Q: What chemical problem does this site on a lipocalin-like domain-containing protein from Flavobacterium pose?

A: Its strands and loops mix aliphatic and aromatic side chains with acids and lysines. A binder has to cover greasy surface without leaving nearby charges short of partners. All structures and outcomes here are computed, and none is measured.

Q: The target sequence is: MMKKIIPIIFILLAFTSCSDDDDNTNPLIGSWKLVKTRNFVYGAADYPNKETFTDYSDKNIVYTFDGKSNLTISIDGEKEEHEYEYKLDYLSGGPSSGEPKTQLVLIDNSKWTYGISDKGEMILGKSYVDGSDLYFVRQ

The starting binder, a nanobody, is: QVQLVESGGALVQPGGSLRLSCAASGFTIRYNNMRWYRQAPGKEREWVAGMTYGNGDTSYEDSVKGRFTISRDDARNTVYLQMNSLKPEDTAVYYCNVEPLLDYWGQGTQVTVSS

In silico complex, binder last:
């Protein structure tokens, strides 16, 4: 006569309270070459629906995100240093706006939207404030 | 250490002229678009003028066309706004913006047009 004890799978989640090693699981880490931007052009005749694209693929512009919240931008070999965060946050509203949180990249406290194109390009976006979207390929 | 710093804002009579400057340090304005915005008290920030990277095309909000001119000096790492025939409705804090490699903003310079 066998009595089956219902196995309470008590998964000890305690030793993987990963601050999620955000930098270790962060998909931005590494070097990314800027290939193009998607821009919006203001003009009385064309506001707000006109957009243009600028090709940067022949420029040497590389964004390097490290695991320590540092962003280095290299432009023709000249380097600029910035800080970044990869976080889930409200884009423009707050909890009371009904707006869901979305994946953002903060660079020097400025919010960029984050996405991946069908071709695997990383997209950092400012189109939500009529700015440009930046398209990157991993190096 | 990355900065955009506007200067040249002043109190001026209607019909007068001002030249605003926006000096960049810690990054290059090369490969970027340049824009001027303004914000009057109690109003949203509005676009005033822009210059695209590459072909250097300029554009202006209708109320400033023919009066304002945006320009750049890459060697000085500086953006300008020449403002002529100023009107009281041009009174605002003026901001320069350099994008898209990052989104850089100055802290603003006050322009007041009043008799």
């Amino acid at each position: 006569m066998m009595k089956k004890i219902i196995p309470i799978i008590f998964i000890l989640l305690a030793f993987t309270s990963c601050s999620d090693d955000d930098d270790n699981t962060n998909p931005l880490i590494g070097s990314w070459k800027l290939v193009k931007t998607r821009n919006f052009v203001y003009g009385a005749a064309d506001y707000p629906n006109k957009e243009t694209f600028t090709d940067y693929s022949d420029k040497n512009i590389v964004y390097t995100f490290d695991g320590k919240s540092n962003l280095t931008i290299s432009i023709d070999g000249e380097k600029e240093e910035h800080e970044y965060e990869y976080k889930l946050d409200y884009l423009s509203g707050g909890p009371s706006s009904g707006e869901p949180k979305t994946q953002l990249v903060l660079i020097d406290n400025s919010k960029w939207t984050y996405g991946i194109s069908d071709k695997g390009e990383m997209i950092l976006g400012k189109s939500y404030v009529d700015g440009s979207d930046l398209y990157f390929v991993r190096q | 250490q990355v900065q955009l710093v506007e200067s040249g804002g002043a109190l001026v009579q209607p019909g007068g002229s001002l030249r605003l400057s926006c000096a960049a340090s810690g990054f290059t304005i090369r490969y970027n678009n340049m824009r001027w915005y303004r914000q009057a008290p109690g109003k949203e920030r509005e676009w005033v003028a822009g210059m695209t990277y590459g072909n250097g095309d300029t554009s202006y909000e209708d109320s400033v066309k023919g009066r304002f001119t945006i320009s750049r000096d890459d060697a000085r790492n500086t953006v300008y706004l020449q403002m002529n025939s100023l009107k009281p409705e041009d009174t605002a804090v003026y901001y320069c913006n350099v994008e898209p490699l990052l989104d850089y903003w100055g802290q603003g310079t006050q322009v007041t047009v009043s008799s």

Each chain is numbered sequentially, without an antibody scheme, and every swap is in the binder. Is L101I with D103Y, in CDR3, bad news for binding?

A: No, it is predicted to be good news, and this mutant becomes the current lead. Asp103 has a salt bridge to the target's Lys126. Tyrosine gives that up but lies against the target's Trp112, Lys126 and Val129, hydrogen bonding to the Val129 backbone. Ile101 makes only light contacts, where leucine rests on the target's Tyr56 and Ile61. The ring's wider coverage may help, but this pair cannot separate the swaps.

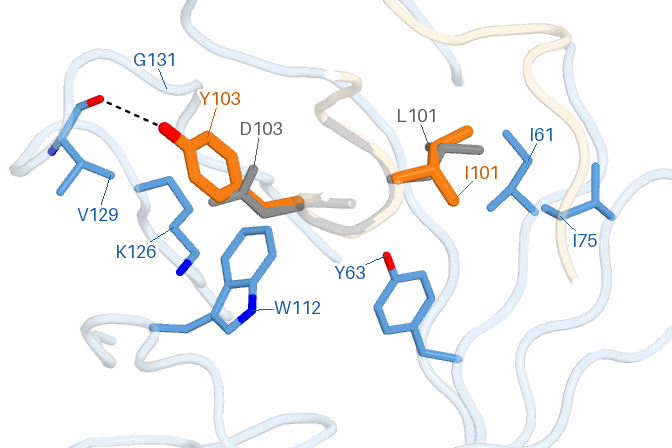
L101I and D103Y near Ile61, Tyr63, Trp112 and Lys126, with old side chains gray, new ones orange and target residues blue. The close-ups each come from a single predicted structure, whose polar contacts are dashed; some don't hold up in repeat predictions, and the text doesn't count them.

Q: What does E99D, in CDR3, do to affinity?

A: It reduces predicted affinity. Glu99 hydrogen bonds to both the side chain and backbone of the target's Ser132. Aspartate keeps only the side-chain bond, probably because it is a carbon shorter.

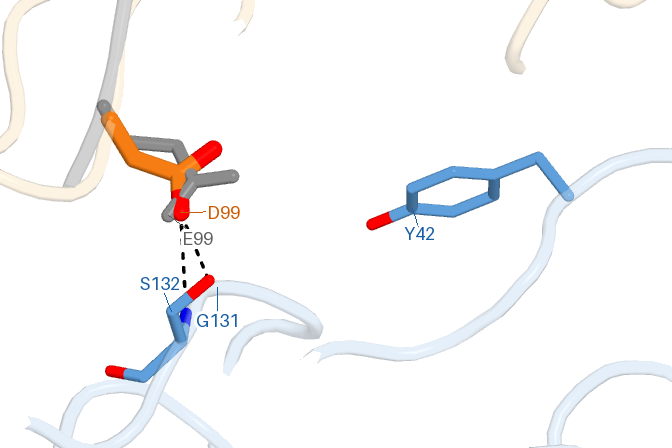
E99D beside the target's Gly131 and Ser132.

Q: With E99P, would the complex be more or less stable?

A: Much less stable in the model, which cannot place this mutant reliably. Proline cannot replace glutamate's bonds to the target's Ser132, and it may also distort the loop.

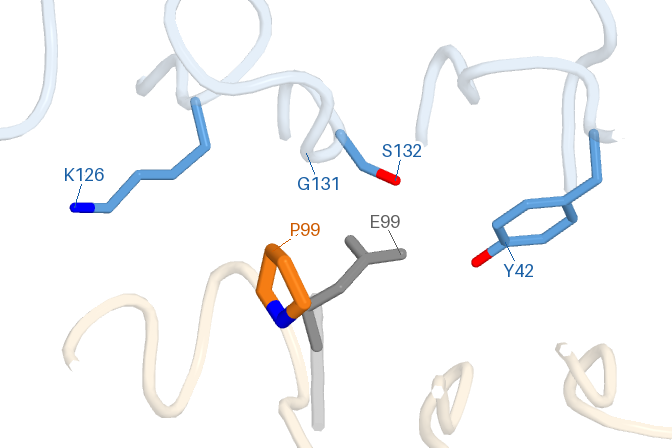
E99P laid onto the earlier design's pose, near the target's Lys126 and Ser132.

Q: Is G54D, in CDR2, bad news?

A: No, predicted binding improves, making this the current lead. Glycine has no lasting contact, and aspartate merely brushes the target's Thr54. The binder's Ile101 also settles against the target's Tyr63, but these small changes do not clearly explain the gain.

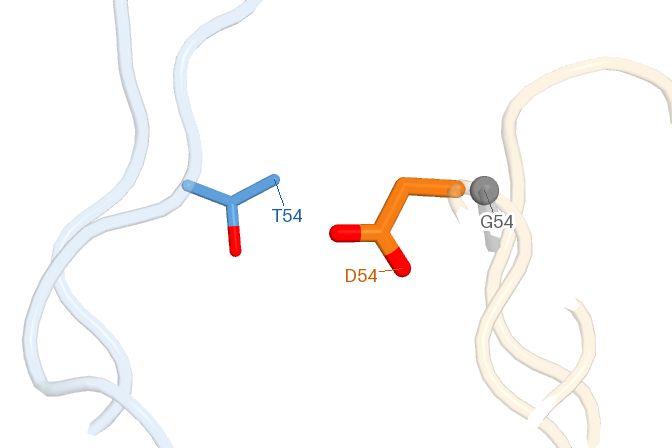
G54D beside the target's Thr54.

Q: What do Y53L and Y103G together do to affinity?

A: They reduce it sharply, by prediction. In CDR2, Leu53 keeps tyrosine's packing against the target's Thr54, Tyr56 and Lys59, but loses its bond to the Asp55 backbone. Gly103 gives up nearly all the ring's contacts, and the binder's Glu99 lets go of the target's Ser132. Removing the ring at 103 is a plausible cause, though not isolated.

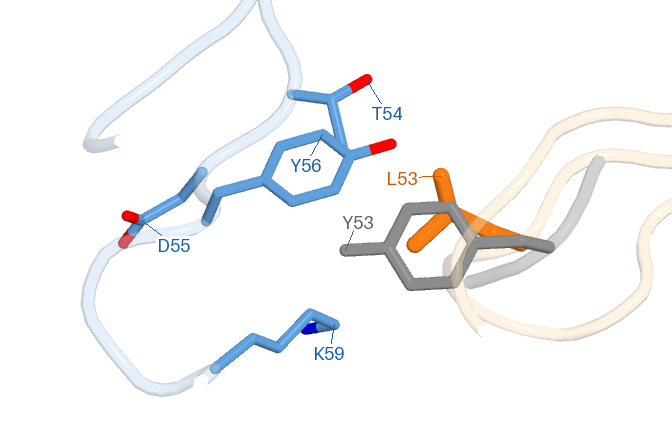
Y53L near the target's Thr54, Asp55, Tyr56 and Lys59.

Q: Would D57R, in CDR2, make the complex more or less stable?

A: About equally stable, as modelled, so the current lead stays. Aspartate has no steady partner and arginine only grazes the target's Tyr47, which suggests that charge matters little here.

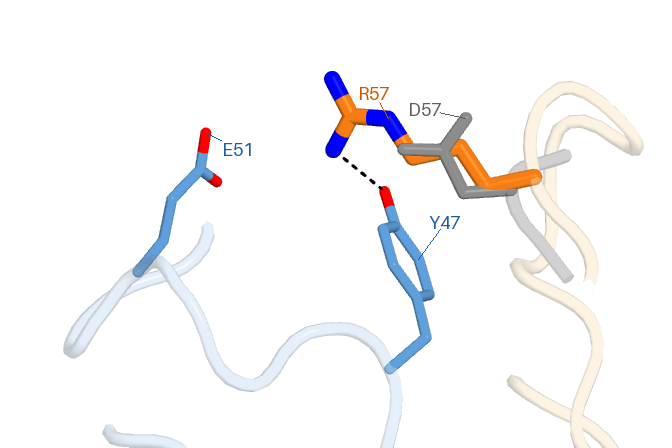
D57R near the target's Tyr47 and Glu51.

Q: Is the combination of T52I, P100E and Y103E bad news?

A: Yes, predicted binding is far worse. Position 52 in CDR2 stays clear of the target. In CDR3, Pro100 rests on the target's Thr37 and Tyr56, while glutamate hydrogen bonds to both and to Asn39. Glu103 loses the target's Val129 and Gly131. The binder shifts, and its Tyr31 loses several contacts. The new bonds may not repay the cost of partly burying a charge.

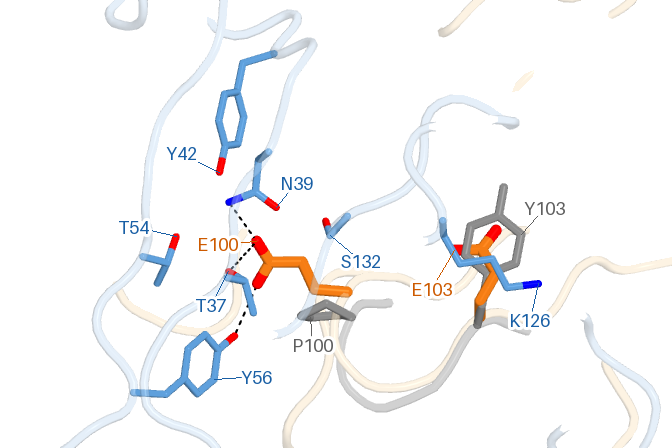
P100E and Y103E near the target's Thr37, Asn39, Tyr56 and Lys126.

Q: What does Y103D alone do to affinity?

A: It reduces computed affinity. Aspartate still touches the target's Trp112 and Lys126, but loses Val129 and Gly131, including the backbone hydrogen bond. This mutant isolates position 103 and suggests that a ring spans this patch better than a short acid.

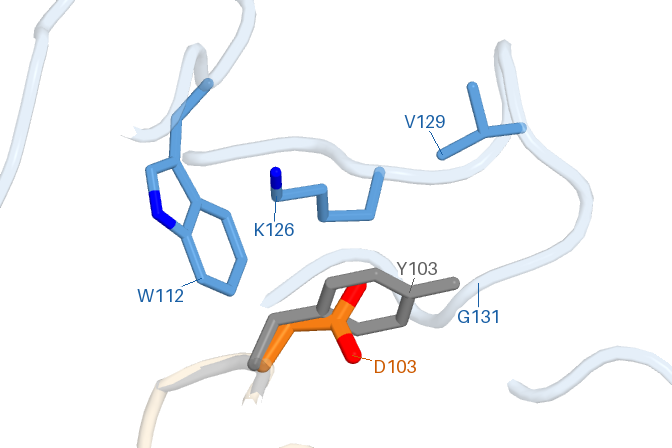
Y103D against the target's Trp112, Lys126, Val129 and Gly131.

Q: With T52N, Y53L and L102Y, would the complex be more or less stable?

A: More stable by prediction, and this mutant becomes the current lead. Asn52, like threonine, has no steady contact, and Leu53 gives up tyrosine's. In CDR3, Leu102 sits among the target's Tyr63, Ile73, His82, Ile107 and Trp112. Tyrosine keeps Ile73 and adds a hydrogen bond to the target's Glu80.

The binder moves: its Asp54 forms a salt bridge with the target's Lys59, its Val2 meets the target's Asp108, and its Glu99 releases the target's Ser132. The new seating may explain the gain, but no single swap can be credited.

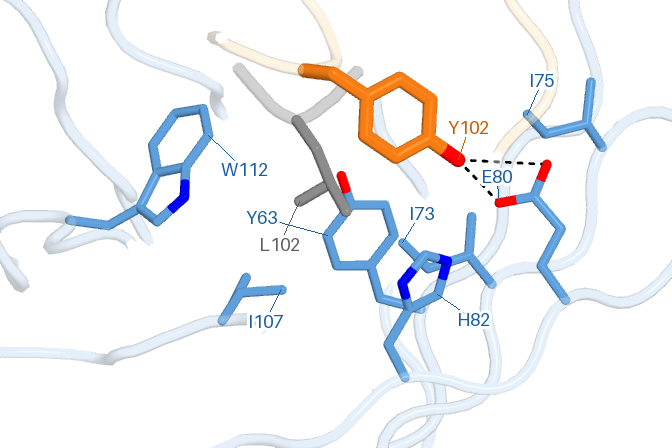
L102Y among the target's Tyr63, Ile73, Glu80, His82 and Trp112.

Q: Is F27N, in CDR1, bad news?

A: Yes, predicted binding weakens. Phenylalanine only skims the target's Glu80 and His82, while asparagine rests against Glu80. However, the binder's Thr28 loses its backbone bond to that glutamate, and its Tyr102 leaves the target's Ile73. The phenylalanine may help by shaping its own loop.

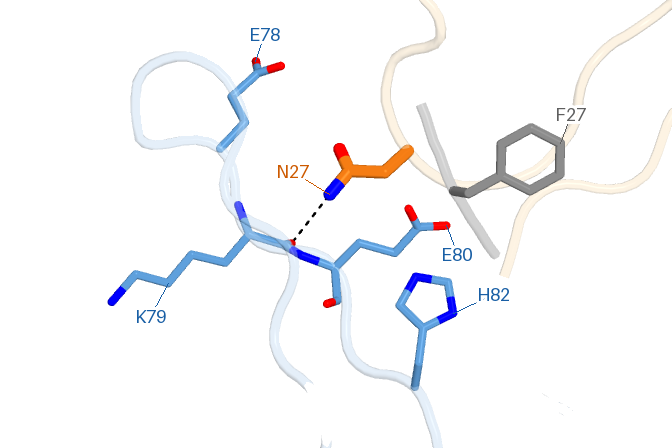
F27N near the target's Glu78, Glu80 and His82.

Q: What does P100F do to affinity?

A: It greatly reduces predicted affinity. Phenylalanine keeps proline's partners on the target, Thr37 and Tyr56, and adds Leu34 and Leu134. Yet the binder's Tyr31 and Ile101 lose contacts with the target's Tyr56, and its Tyr102 leaves the target's Ile73. Proline's compact, rigid ring may be what keeps its neighbors placed.

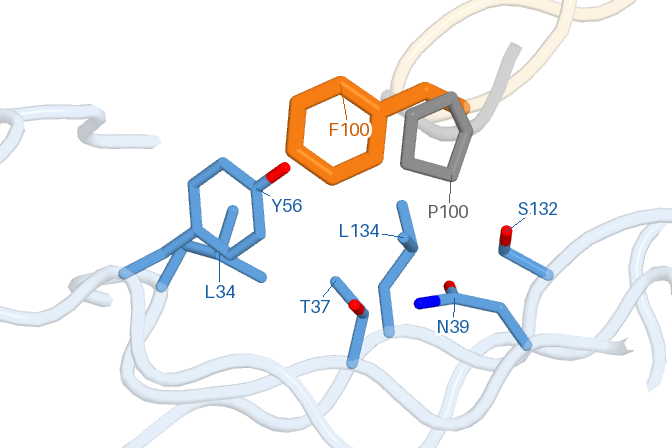
P100F among the target's Leu34, Thr37, Tyr56 and Leu134.

Q: Would P100I with I101V make the complex more or less stable?

A: Far less stable, as modelled. Ile100 touches the same residues as proline. Val101 keeps the target's Tyr56 and the backbone bond to Tyr63, but no longer reaches Leu34. So small a change hardly explains the drop, and lost loop rigidity may contribute.

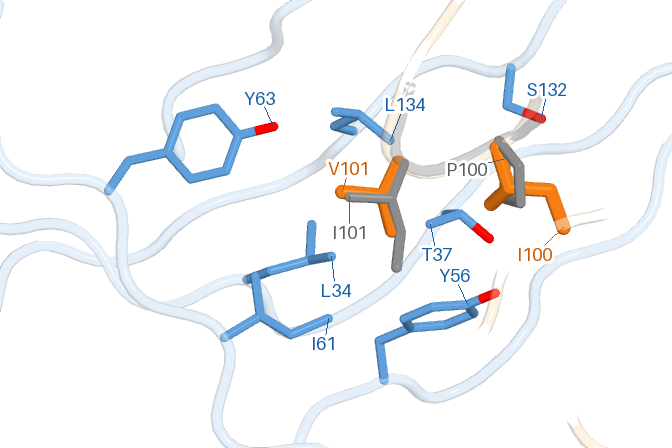
P100I and I101V near the target's Leu34, Thr37, Tyr56 and Tyr63.

Q: Is restoring both leucines, I101L and Y102L, bad news?

A: Yes, predicted binding falls steeply. Leu101 trades the target's Leu34 for Ile61. Leu102 loses the hydrogen bond to the target's Glu80 and only brushes Ile73, His82 and Trp112. It does not regain its earlier packing, so its fit apparently depends on the rest of the binder.

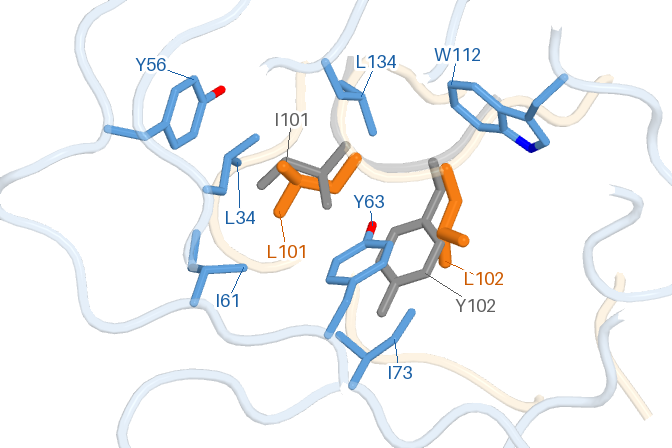
I101L and Y102L near the target's Leu34, Ile61, Ile73 and Trp112.

Q: What do G26L and Y103H do to affinity?

A: They leave predicted affinity about the same, and the current lead stays. In CDR1, Leu26 grazes the target's Glu80 and His82, as glycine does. His103 still covers the target's Trp112, Lys126 and Val129, without tyrosine's Gly131 contact or backbone bond. Ring packing may matter more than that bond.

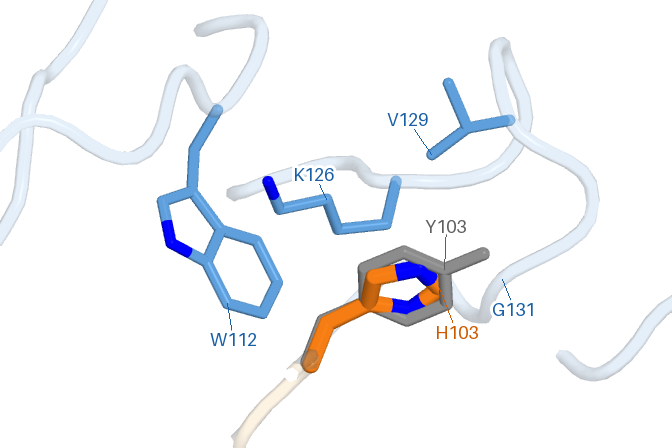
Y103H against the target's Trp112, Lys126, Val129 and Gly131.

Q: With Y31V, P100R and Y102T, would the complex be more or less stable?

A: Less stable in the prediction. In CDR1, Val31 keeps the target's Ile75 and the backbone bond to Tyr56, but loses Lys59, Ile61 and Asp76. Thr102 loses the target's Ile73 and Glu80. Arg100 adds hydrogen bonds to the target's Asn39 and Tyr56, which seemingly cannot make up for losing both tyrosines and the proline.

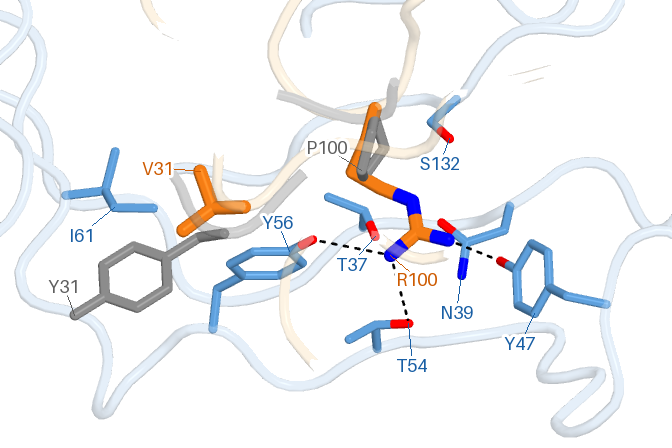
P100R and Y31V near the target's Thr37, Asn39, Tyr56 and Ile61.

Q: Is Y31F with P100S bad news?

A: Yes, predicted binding is weaker. Without the hydroxyl, Phe31 cannot hydrogen bond to the target's Asp76, and it also leaves Ile61. Ser100 replaces proline's packing with a bond to the target's Tyr56, and the binder's Arg30 loses its salt bridge to the target's Glu78. Either swap could be responsible.

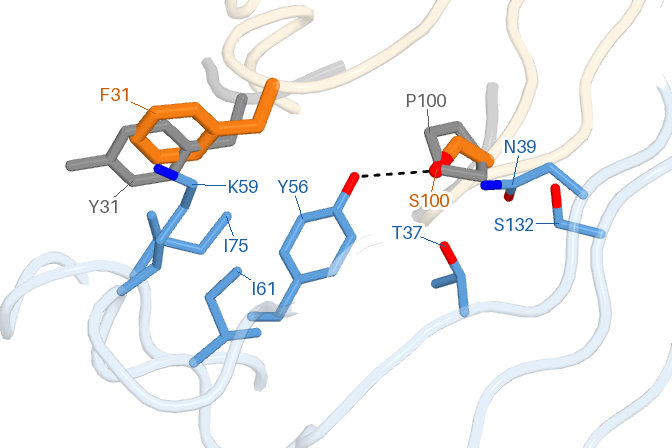
Y31F and P100S near the target's Thr37, Tyr56, Lys59 and Ile75.

Q: Which design comes out best overall?

A: The one carrying T52N, Y53L, G54D, L101I, L102Y and D103Y. It is predicted to bind far better than the start, with a confidently modelled interface.

Its sequence is: QVQLVESGGALVQPGGSLRLSCAASGFTIRYNNMRWYRQAPGKEREWVAGMNLDNGDTSYEDSVKGRFTISRDDARNTVYLQMNSLKPEDTAVYYCNVEPIYYYWGQGTQVTVSS

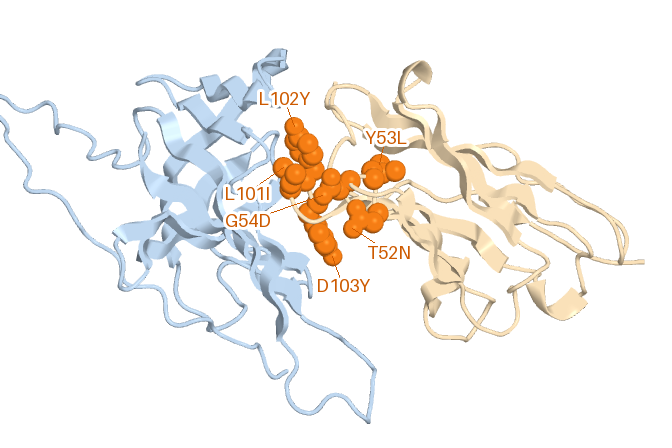
The final complex, with the target pale blue, the binder pale orange and side chains that differ from the start as orange spheres.

Q: What does this target want from a binder?

A: The predictions favor a CDR3 with compact, rigid Pro100 against the target's Thr37 and Tyr56, and aliphatic Ile101 against its Leu34 and Tyr56. Next comes Tyr102, pairing a ring for the target's Ile73 with a hydroxyl for its Glu80. Position 103 suits a ring over the target's Trp112, Lys126 and Val129, with histidine apparently tolerated in place of tyrosine.

Outside CDR3, they favor keeping the binder's Phe27, and its Tyr31 against the target's Ile75 and Asp76. Charges find partners too: the binder's Arg30 with the target's Asp76 and Glu78, and the binder's Asp54 with the target's Lys59.

They disfavor aspartate or proline at 99, an acid or glycine at 103, and replacing Pro100, although several of these changes appear only in combination. Extra contacts at one position are a poor guide when neighboring residues lose theirs.